# Nanobody variants against a helix-turn-helix protein

The target was a helix-turn-helix domain-containing protein from the Terrabacteria group.

Target sequence (possibly one domain of the protein): MSTTMNPEKRRAELAHFLRNRRSRLAPTQVGLPEAGRRRTPGLRREEVATLANVSVTWYTWLEQGRDIKVSVPVLEGIGRCIIVP

Starting nanobody, numbered sequentially along the chain: QVQLVESGGGLVQAGDSLRVSCAGSGFTFAIYNLGWFRQAPGKEREFVASIDITGSTDYADSVRGRFTISRDNAESMMYLQMNSLKPEDTAVYYCAAASFLNLELDDEKNYKYWGQGTQVTVSS

Computed backbone of the complex, before any changes:
């Protein structure tokens, strides 16, 4: 029997990973225009939510490490958008 | 079409090392958590090791310290380095993939894609 993985810790690690990926992506890497000034480097949560077709609230909960249920196609959409743009 | 294909199995002596590989195709490898499972004759399939999309690993107690899982997303490969092999490690070894939302990686029911297996036999 392996040492039991702490689900709360793993959710936090995933949340941190997703936030870091989002904050390091340029808009052009995900098909958004490079237009204009951007005050924040990386993508906004609203932009990820739109690209992955989810609500901003739901995506924010994912980045907060909450124990939420999601469909596989939604998470794969997020993966294509910010993990492997 | 999604495929996972194991390779590198064989017959070795106790104490030897062996590396088995898993090649993925037909899907975006980097967004899947990955695992190795094994099934000895007459026994249920059991968890061996997992590696998630962040690179974090977990191991069954029976292999911890002897086996090392790794992944190469650029080549769509996962590896299992097996050191200090024992006869009780004899099994068919399967690679498997779960989407990154599945966080309980020691439960085979969470894995969507499976390879056909590669035989590892460790003689005493």
């Amino acid at each position: 029997m392996s040492t039991t993985m702490n689900p709360e810790k793993r959710r936090a690690e995933l949340a941190h990973f997703l936030r870091n990926r989002r904050s390091r992506l340029a808009p052009t890497q995900v098909g958004l225009p490079e237009a204009g000034r951007r005050r924040t480097p990386g993508l906004r949560r609203e932009e990820v939510a739109t690209l992955a077709n989810v609500s901003v609230t739901w995506y924010t909960w994912l980045e907060q490490g909450r124990d939420i249920k999601v469909s596989v196609p939604v998470l794969e959409g997020i993966g294509r958008c910010i993990i492997v743009p | 079409q999604v495929q996972l294909v194991e390779s590198g199995g064989g017959l070795v002596q106790a104490g030897d090392s062996l590396r088995v590989s898993c090649a993925g195709s037909g899907f975006t490898f980097a967004i899947y958590n990955l695992g190795w499972f094994r099934q000895a004759p007459g026994k249920e399939r059991e968890f061996v090791a997992s590696i998630d999309i962040t690179g974090s690993t977990d191991y069954a107690d029976s292999v911890r310290g002897r086996f090392t899982i790794s992944r190469d997303n650029a080549e769509s490969m996962m590896y299992l380095q097996m050191n200090s092999l024992k006869p009780e490690d004899t099994a068919v070894y399967y690679c498997a993939a779960a989407s990154f939302l599945n966080l309980e990686l020691d439960d085979e029911k969470n894995y969507k894609y499976w390879g056909q297996g590669t035989q590892v036999t460790v003689s005493s």

No assay was performed; all structures and effects on binding were predicted by a model.

## 1. T28P

With T28P in CDR1, the variant ranked about level with the starting design, which remained the reference. Thr28 had rested against target Val84, whereas Pro28 lay against target Glu76. The rigid proline ring exchanged one contact for another without apparent benefit.

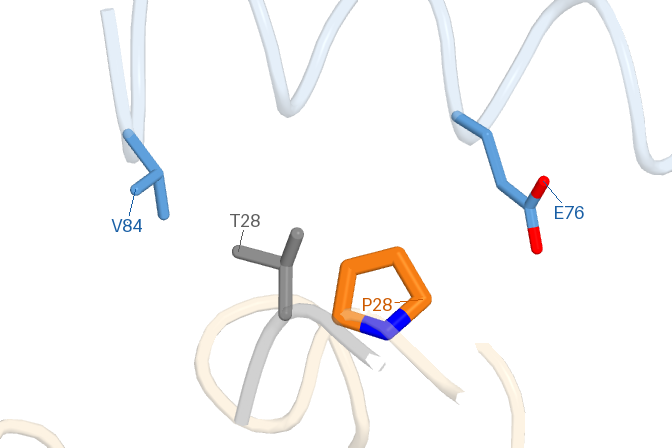
T28P near target Glu76 and Val84, with the old side chain in gray, the new one in orange and target residues in blue. In every panel, a dashed line is a polar contact in that particular model; some don't hold up in repeat predictions, and the text doesn't count them.

## 2. F100W

F100W in CDR3 left predicted affinity essentially unchanged and was not retained. Phe100 occupied a hydrophobic patch formed by target Leu14, Leu75, Ile78, Gly79 and Ile83. Trp100 lost Gly79 but reached Leu18 and Leu62 and hydrogen-bonded to the Leu75 backbone. The patch apparently accommodated either aromatic side chain.

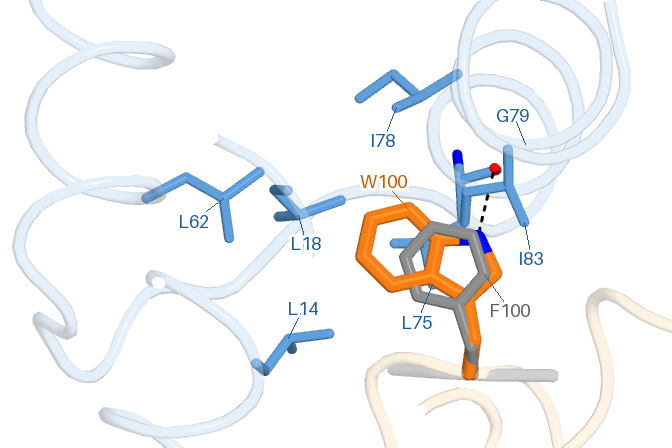
F100W among target Leu14, Leu18, Leu62, Leu75, Ile78, Gly79 and Ile83.

## 3. S99T

S99T in CDR3 increased predicted affinity, and the variant became the reference. Ser99 had made no consistent contact, while Thr99 packed against target Leu75. The added methyl group probably extended the nonpolar surface beside binder Phe100.

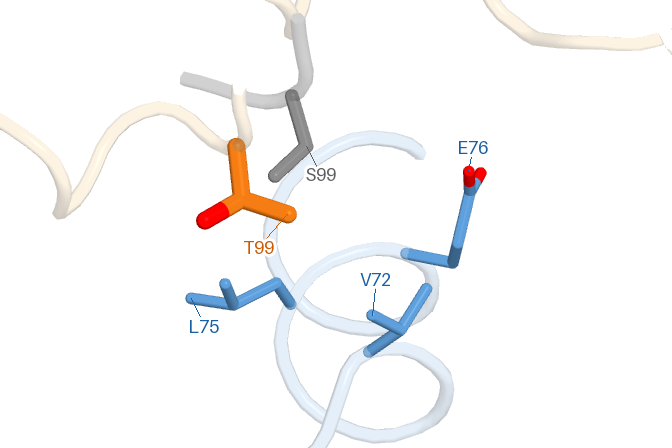
S99T with target Val72, Leu75 and Glu76.

## 4. K112R

The K112R variant scored on a par with the reference and was set aside. At this CDR3 position, both lysine and arginine lay against target Val72. Valine offers no partner for a charge, so the aliphatic portion of either side chain presumably served equally well.

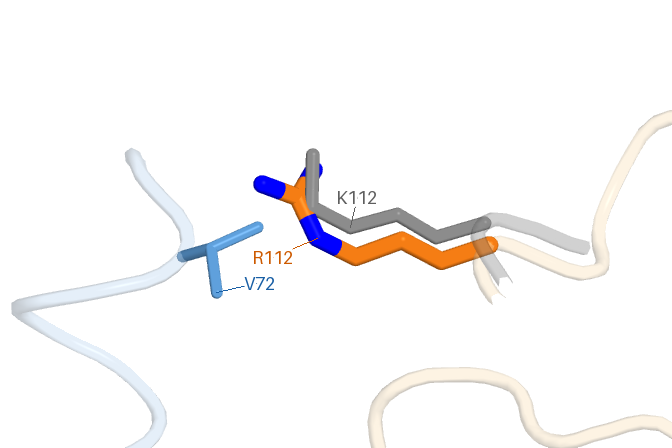
K112R beside target Val72.

## 5. I53V and L101F

Combining I53V in CDR2 with L101F in CDR3 gave a variant that ranked far worse and was discarded. In the reference, Ile53 contacted target Leu14 and Phe17, and Leu101 contacted target Val70 and Leu75. The variant could not be placed reliably on the target. Shortening one hydrophobic side chain or enlarging the other may have spoiled the fit, but the effects could not be separated.

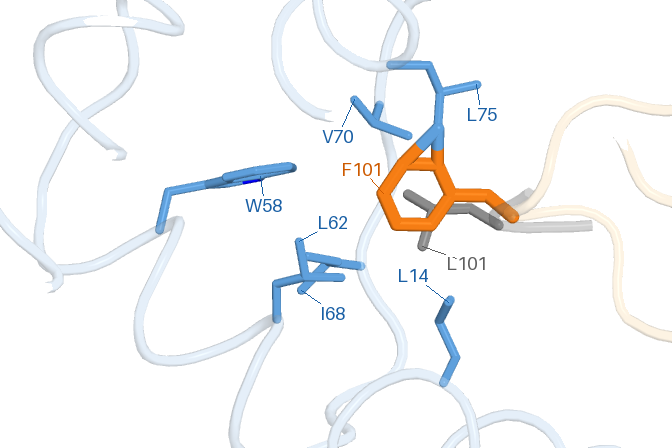
L101F with target Leu14, Trp58, Leu62, Ile68, Val70 and Leu75.

## 6. I31V

Predicted affinity was about the same after I31V in CDR1, so isoleucine was kept. Val31 preserved the contacts with target Gly79 and Ile83 but touched Leu75 in place of Glu76. Nearby, binder Tyr32 gained target Leu75, Leu101 moved from Leu75 to Ile68, and Phe100 lost Ile83. These gains and losses appeared to balance.

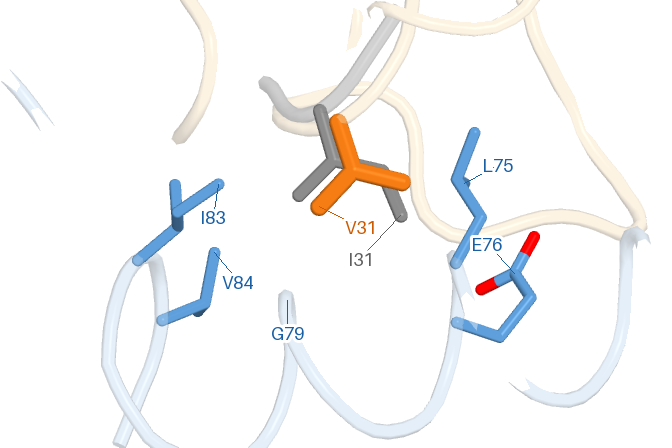
I31V with target Leu75, Glu76, Gly79, Ile83 and Val84.

## 7. T54W and Y59H

The CDR2 pair T54W and Y59H was inferior by the score and was dropped. Trp54 contacted target Phe17, as Thr54 had, but binder Ile53 lost its own contact with that ring. Neither tyrosine nor histidine at position 59 engaged the target consistently. The bulky indole may have displaced its neighbor, although an indirect effect of Y59H could not be excluded.

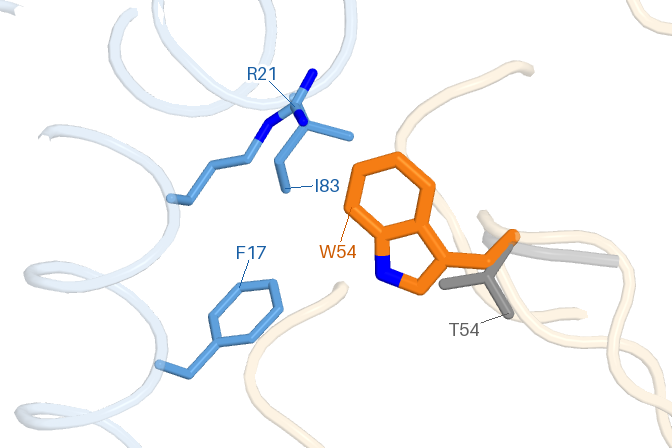
T54W near target Phe17, Arg21 and Ile83, with the old binder superimposed on the new pose.

## 8. S56M and K112R

A variant carrying S56M in CDR2 and K112R in CDR3 was expected to be a stronger binder and became the reference. Ser56 had hydrogen-bonded to target Glu13; Met56 instead packed against Glu13 and Met5. Arg112 stayed on target Val72. In addition, binder Asp61 met target Ser2 and hydrogen-bonded to the Thr3 backbone, and binder Leu105 reached target Arg10.

Because K112R alone had been neutral, S56M was the likelier contributor, alone or in combination. Its flexible, nonpolar side chain may have helped seat the target's N-terminal loop.

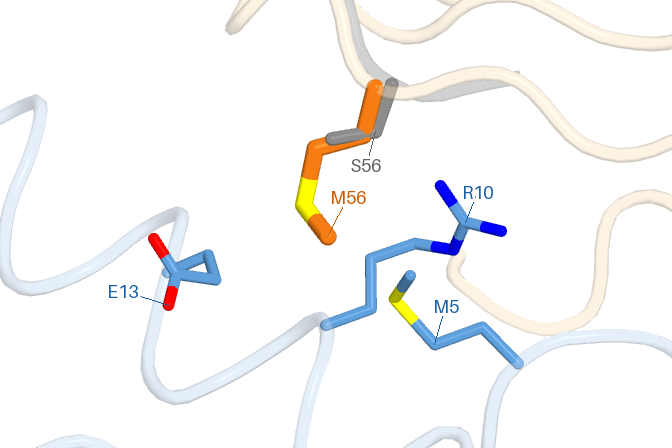
S56M with target Met5, Arg10 and Glu13.

## 9. L103W and D106Q

L103W and D106Q, both in CDR3, together produced no clear change in rank and were not adopted. Trp103 kept the contacts of Leu103 with target Arg10 and Arg11, including a backbone hydrogen bond to Arg10. It also reached target Pro7 and Leu14 and hydrogen-bonded to Asp67. Gln106 touched target Thr4, as Asp106 had. The broader contact brought no net advantage.

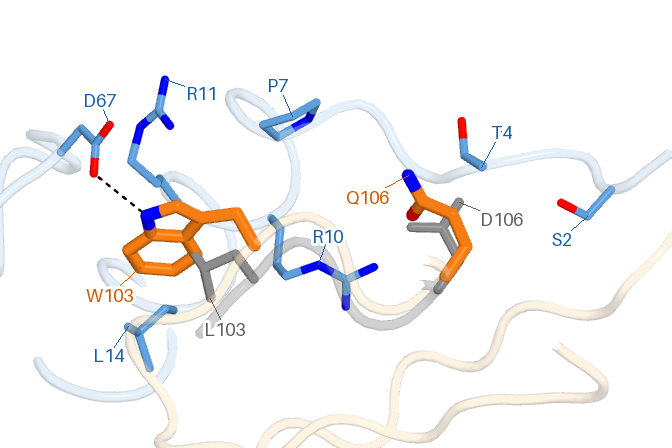
L103W and D106Q with target Ser2, Thr4, Pro7, Arg10, Arg11, Leu14 and Asp67.

## 10. A30I and T57I

With A30I in CDR1 and T57I in CDR2, the variant was superior by the score and replaced the reference. Ile30, like Ala30, only grazed target Ile83 and Val84, and position 57 had no persistent contact before or after. Elsewhere, binder Phe47 gained target Met5 and binder Leu103 gained Pro7. Met56 lost target Glu13, and Asp58 lost target Thr4 and a hydrogen bond to the Met5 backbone. The contacts did not explain the improvement, and neither substitution could be credited individually.

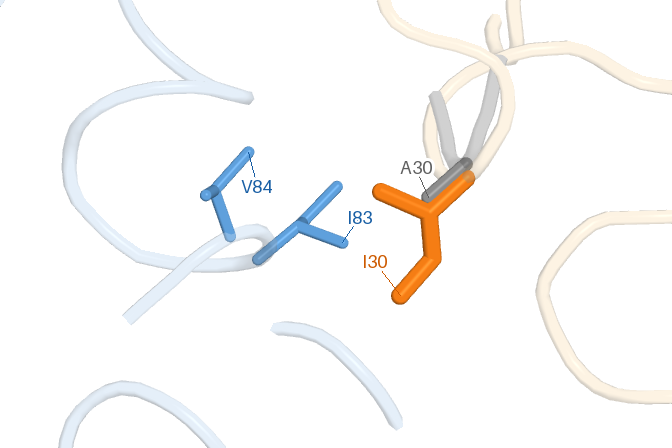
A30I near target Ile83 and Val84.

## 11. I31L and F100R

Predicted affinity decreased sharply with I31L in CDR1 and F100R in CDR3, and the pair was rejected. Leu31 kept the contacts of Ile31 and added target Leu75. Arg100 left the hydrophobic patch that Phe100 had filled and lay against target Lys69, bringing positive charges together.

The pose shifted: binder Phe47, Ile53 and Leu103 lost target Met5, Phe17 and Pro7, respectively, while Met56 gained Met5 and Glu13 and Asp58 gained Thr4. Vacating the patch and introducing repulsion was a plausible cause, though F100R was not examined alone.

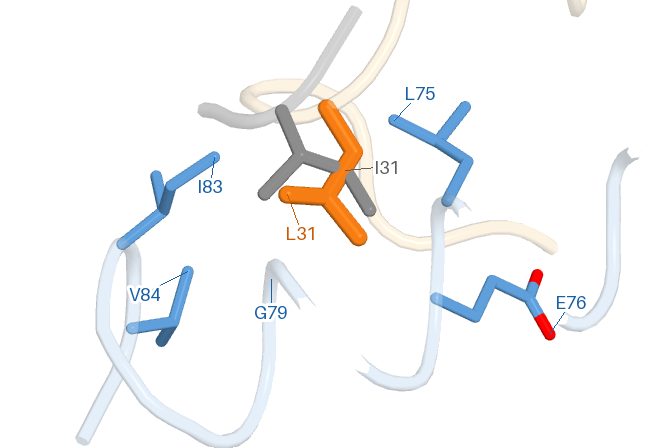
I31L with target Leu75, Glu76, Gly79, Ile83 and Val84.

## 12. I31Y and R112K

I31Y in CDR1, paired with the CDR3 reversion R112K, was expected to give a much weaker binder and was not kept. Tyr31 retained the contacts of Ile31, added target Leu75 and Val84, and hydrogen-bonded to the backbone of Gly79 and Arg80. Binder Ile30 also gained target Val84, and Lys112 remained on Val72.

These additions did not account for the decline. Since lysine and arginine had earlier been interchangeable at position 112, the tyrosine was the more likely cause, perhaps being too large to sit comfortably against the helix.

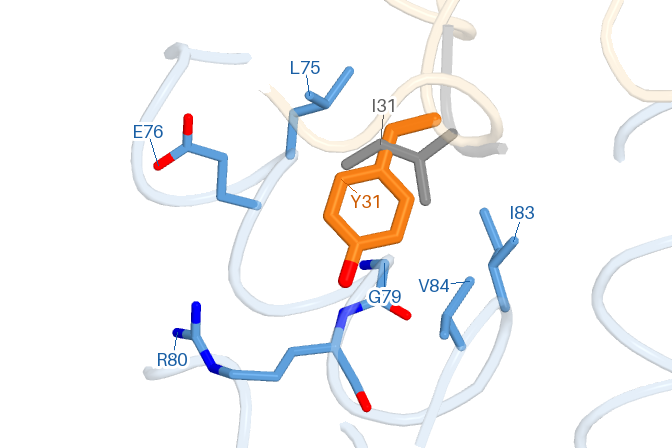
I31Y with target Leu75, Glu76, Gly79, Arg80, Ile83 and Val84.

## 13. T54K

The single CDR2 substitution T54K ranked far worse, leaving the reference in place. Lys54 kept the contact with target Phe17 and reached Glu13, but formed no salt bridge. Binder Ile53 lost target Leu14, Phe47 lost Met5, and Met56 lost Lys9. As with Trp54, a larger side chain here coincided with poorer packing of Ile53, suggesting that the loop favored a compact residue.

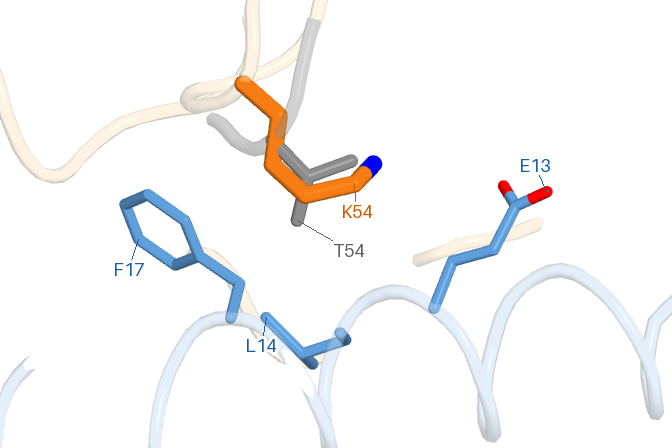
T54K with target Glu13, Leu14 and Phe17.

## 14. D52F and E104Y

D52F in CDR2 and E104Y in CDR3 yielded a variant comparable by the score, and the reference was retained. Phe52 packed against target Arg10, replacing the salt bridge from Asp52, while Tyr104 touched target Pro7 as Glu104 had. Binder Met56 moved from target Lys9 to Glu13, and the Ile57 backbone hydrogen-bonded to Arg10. Binder Phe47 and Leu103 lost target Met5 and Pro7, respectively. The new interactions around Arg10 may have compensated for the missing charge pair.

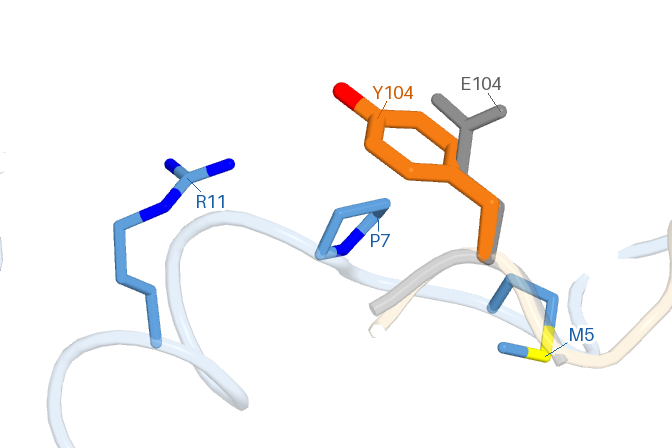
E104Y with target Met5, Pro7 and Arg11.

## 15. D58T and D106S

Predicted affinity decreased when D58T in CDR2 was combined with D106S in CDR3, and neither was carried forward. Asp58 had contacted target Met5 and formed a salt bridge with Arg10; Thr58 touched Thr3 and made only a hydrogen bond to Arg10. Ser106 lost the hydrogen bond to target Thr3 and the Met5 contact of Asp106. Binder Phe47 also lost Met5, and Leu103 and Glu104 lost target Pro7. Together, the substitutions appeared to loosen the hold on the target's N-terminal segment.

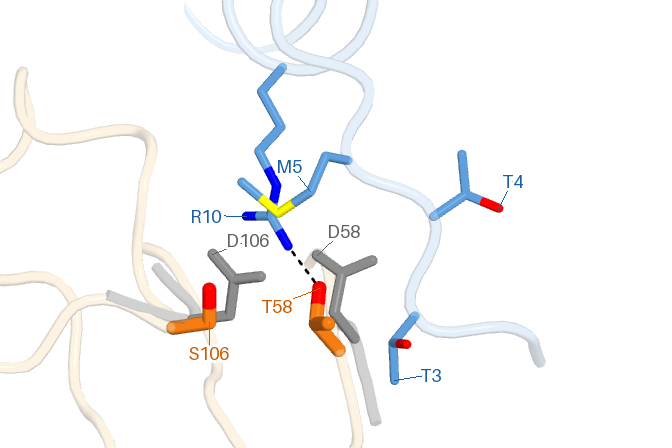
D58T and D106S with target Thr3, Thr4, Met5 and Arg10.

## 16. I53Y

The I53Y variant was markedly inferior by the score and was discarded. Ile53 in CDR2 had fitted against target Leu14 and Phe17, whereas tyrosine left the binding orientation uncertain. The larger, hydroxyl-bearing ring probably did not suit this hydrophobic site, although no dependable contacts were available to confirm that.

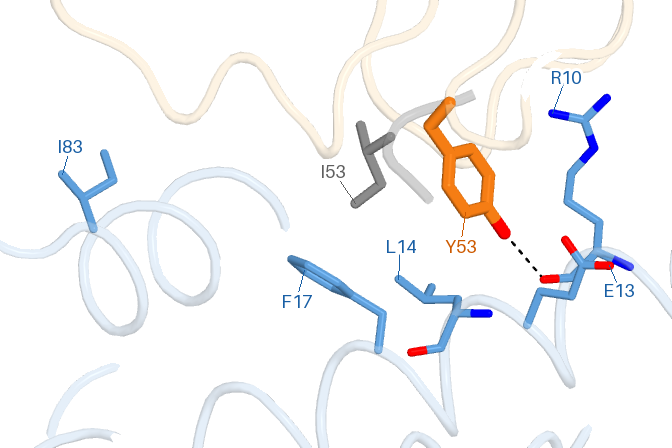
I53Y with target Arg10, Glu13, Leu14, Phe17 and Ile83.

## Best design and target preferences

The best design was variant 10, which carried A30I, S56M, T57I, S99T and K112R. It ranked far better than the starting nanobody, and its interface was predicted with moderate confidence.

Final sequence: QVQLVESGGGLVQAGDSLRVSCAGSGFTFIIYNLGWFRQAPGKEREFVASIDITGMIDYADSVRGRFTISRDNAESMMYLQMNSLKPEDTAVYYCAAATFLNLELDDEKNYRYWGQGTQVTVSS

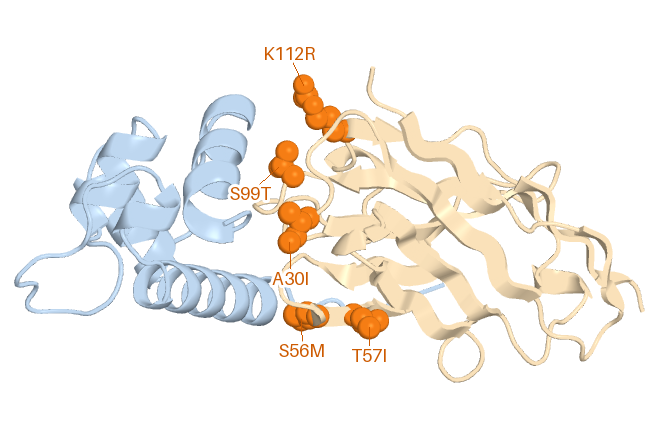
The final complex, with the target in pale blue, the binder in pale orange and side chains that differ from the start as orange spheres.

The predictions favored nonpolar coverage of the target's helices. Binder position 100 suited an aromatic residue, phenylalanine or tryptophan, against target Leu14, Leu75 and Ile78, with Thr99 and Leu101 on Leu75. Position 31 accepted isoleucine or valine near target Gly79 and Ile83, beside the hydrogen bond from binder Tyr32 to target Glu76. Target Leu14 and Phe17 were best served by Ile53 and a compact Thr54. Isoleucines at binder positions 30 and 57 were favored as a pair, for unclear reasons.

The target's N-terminal region favored mixed chemistry. Binder Phe47, Met56 and Leu103 supplied packing, Asp61 and Asp106 supplied hydrogen bonds, and Asp52 and Asp58 paired with target Arg10, although the Asp52 salt bridge appeared replaceable.

The predictions argued against tyrosine at binder position 53 and lysine at 54. On evidence from paired substitutions, they also disfavored tyrosine at 31, tryptophan at 54, arginine at 100, I53V with L101F, and removing Asp58 and Asp106 together. Additional contacts from a larger side chain did not by themselves ensure higher predicted affinity.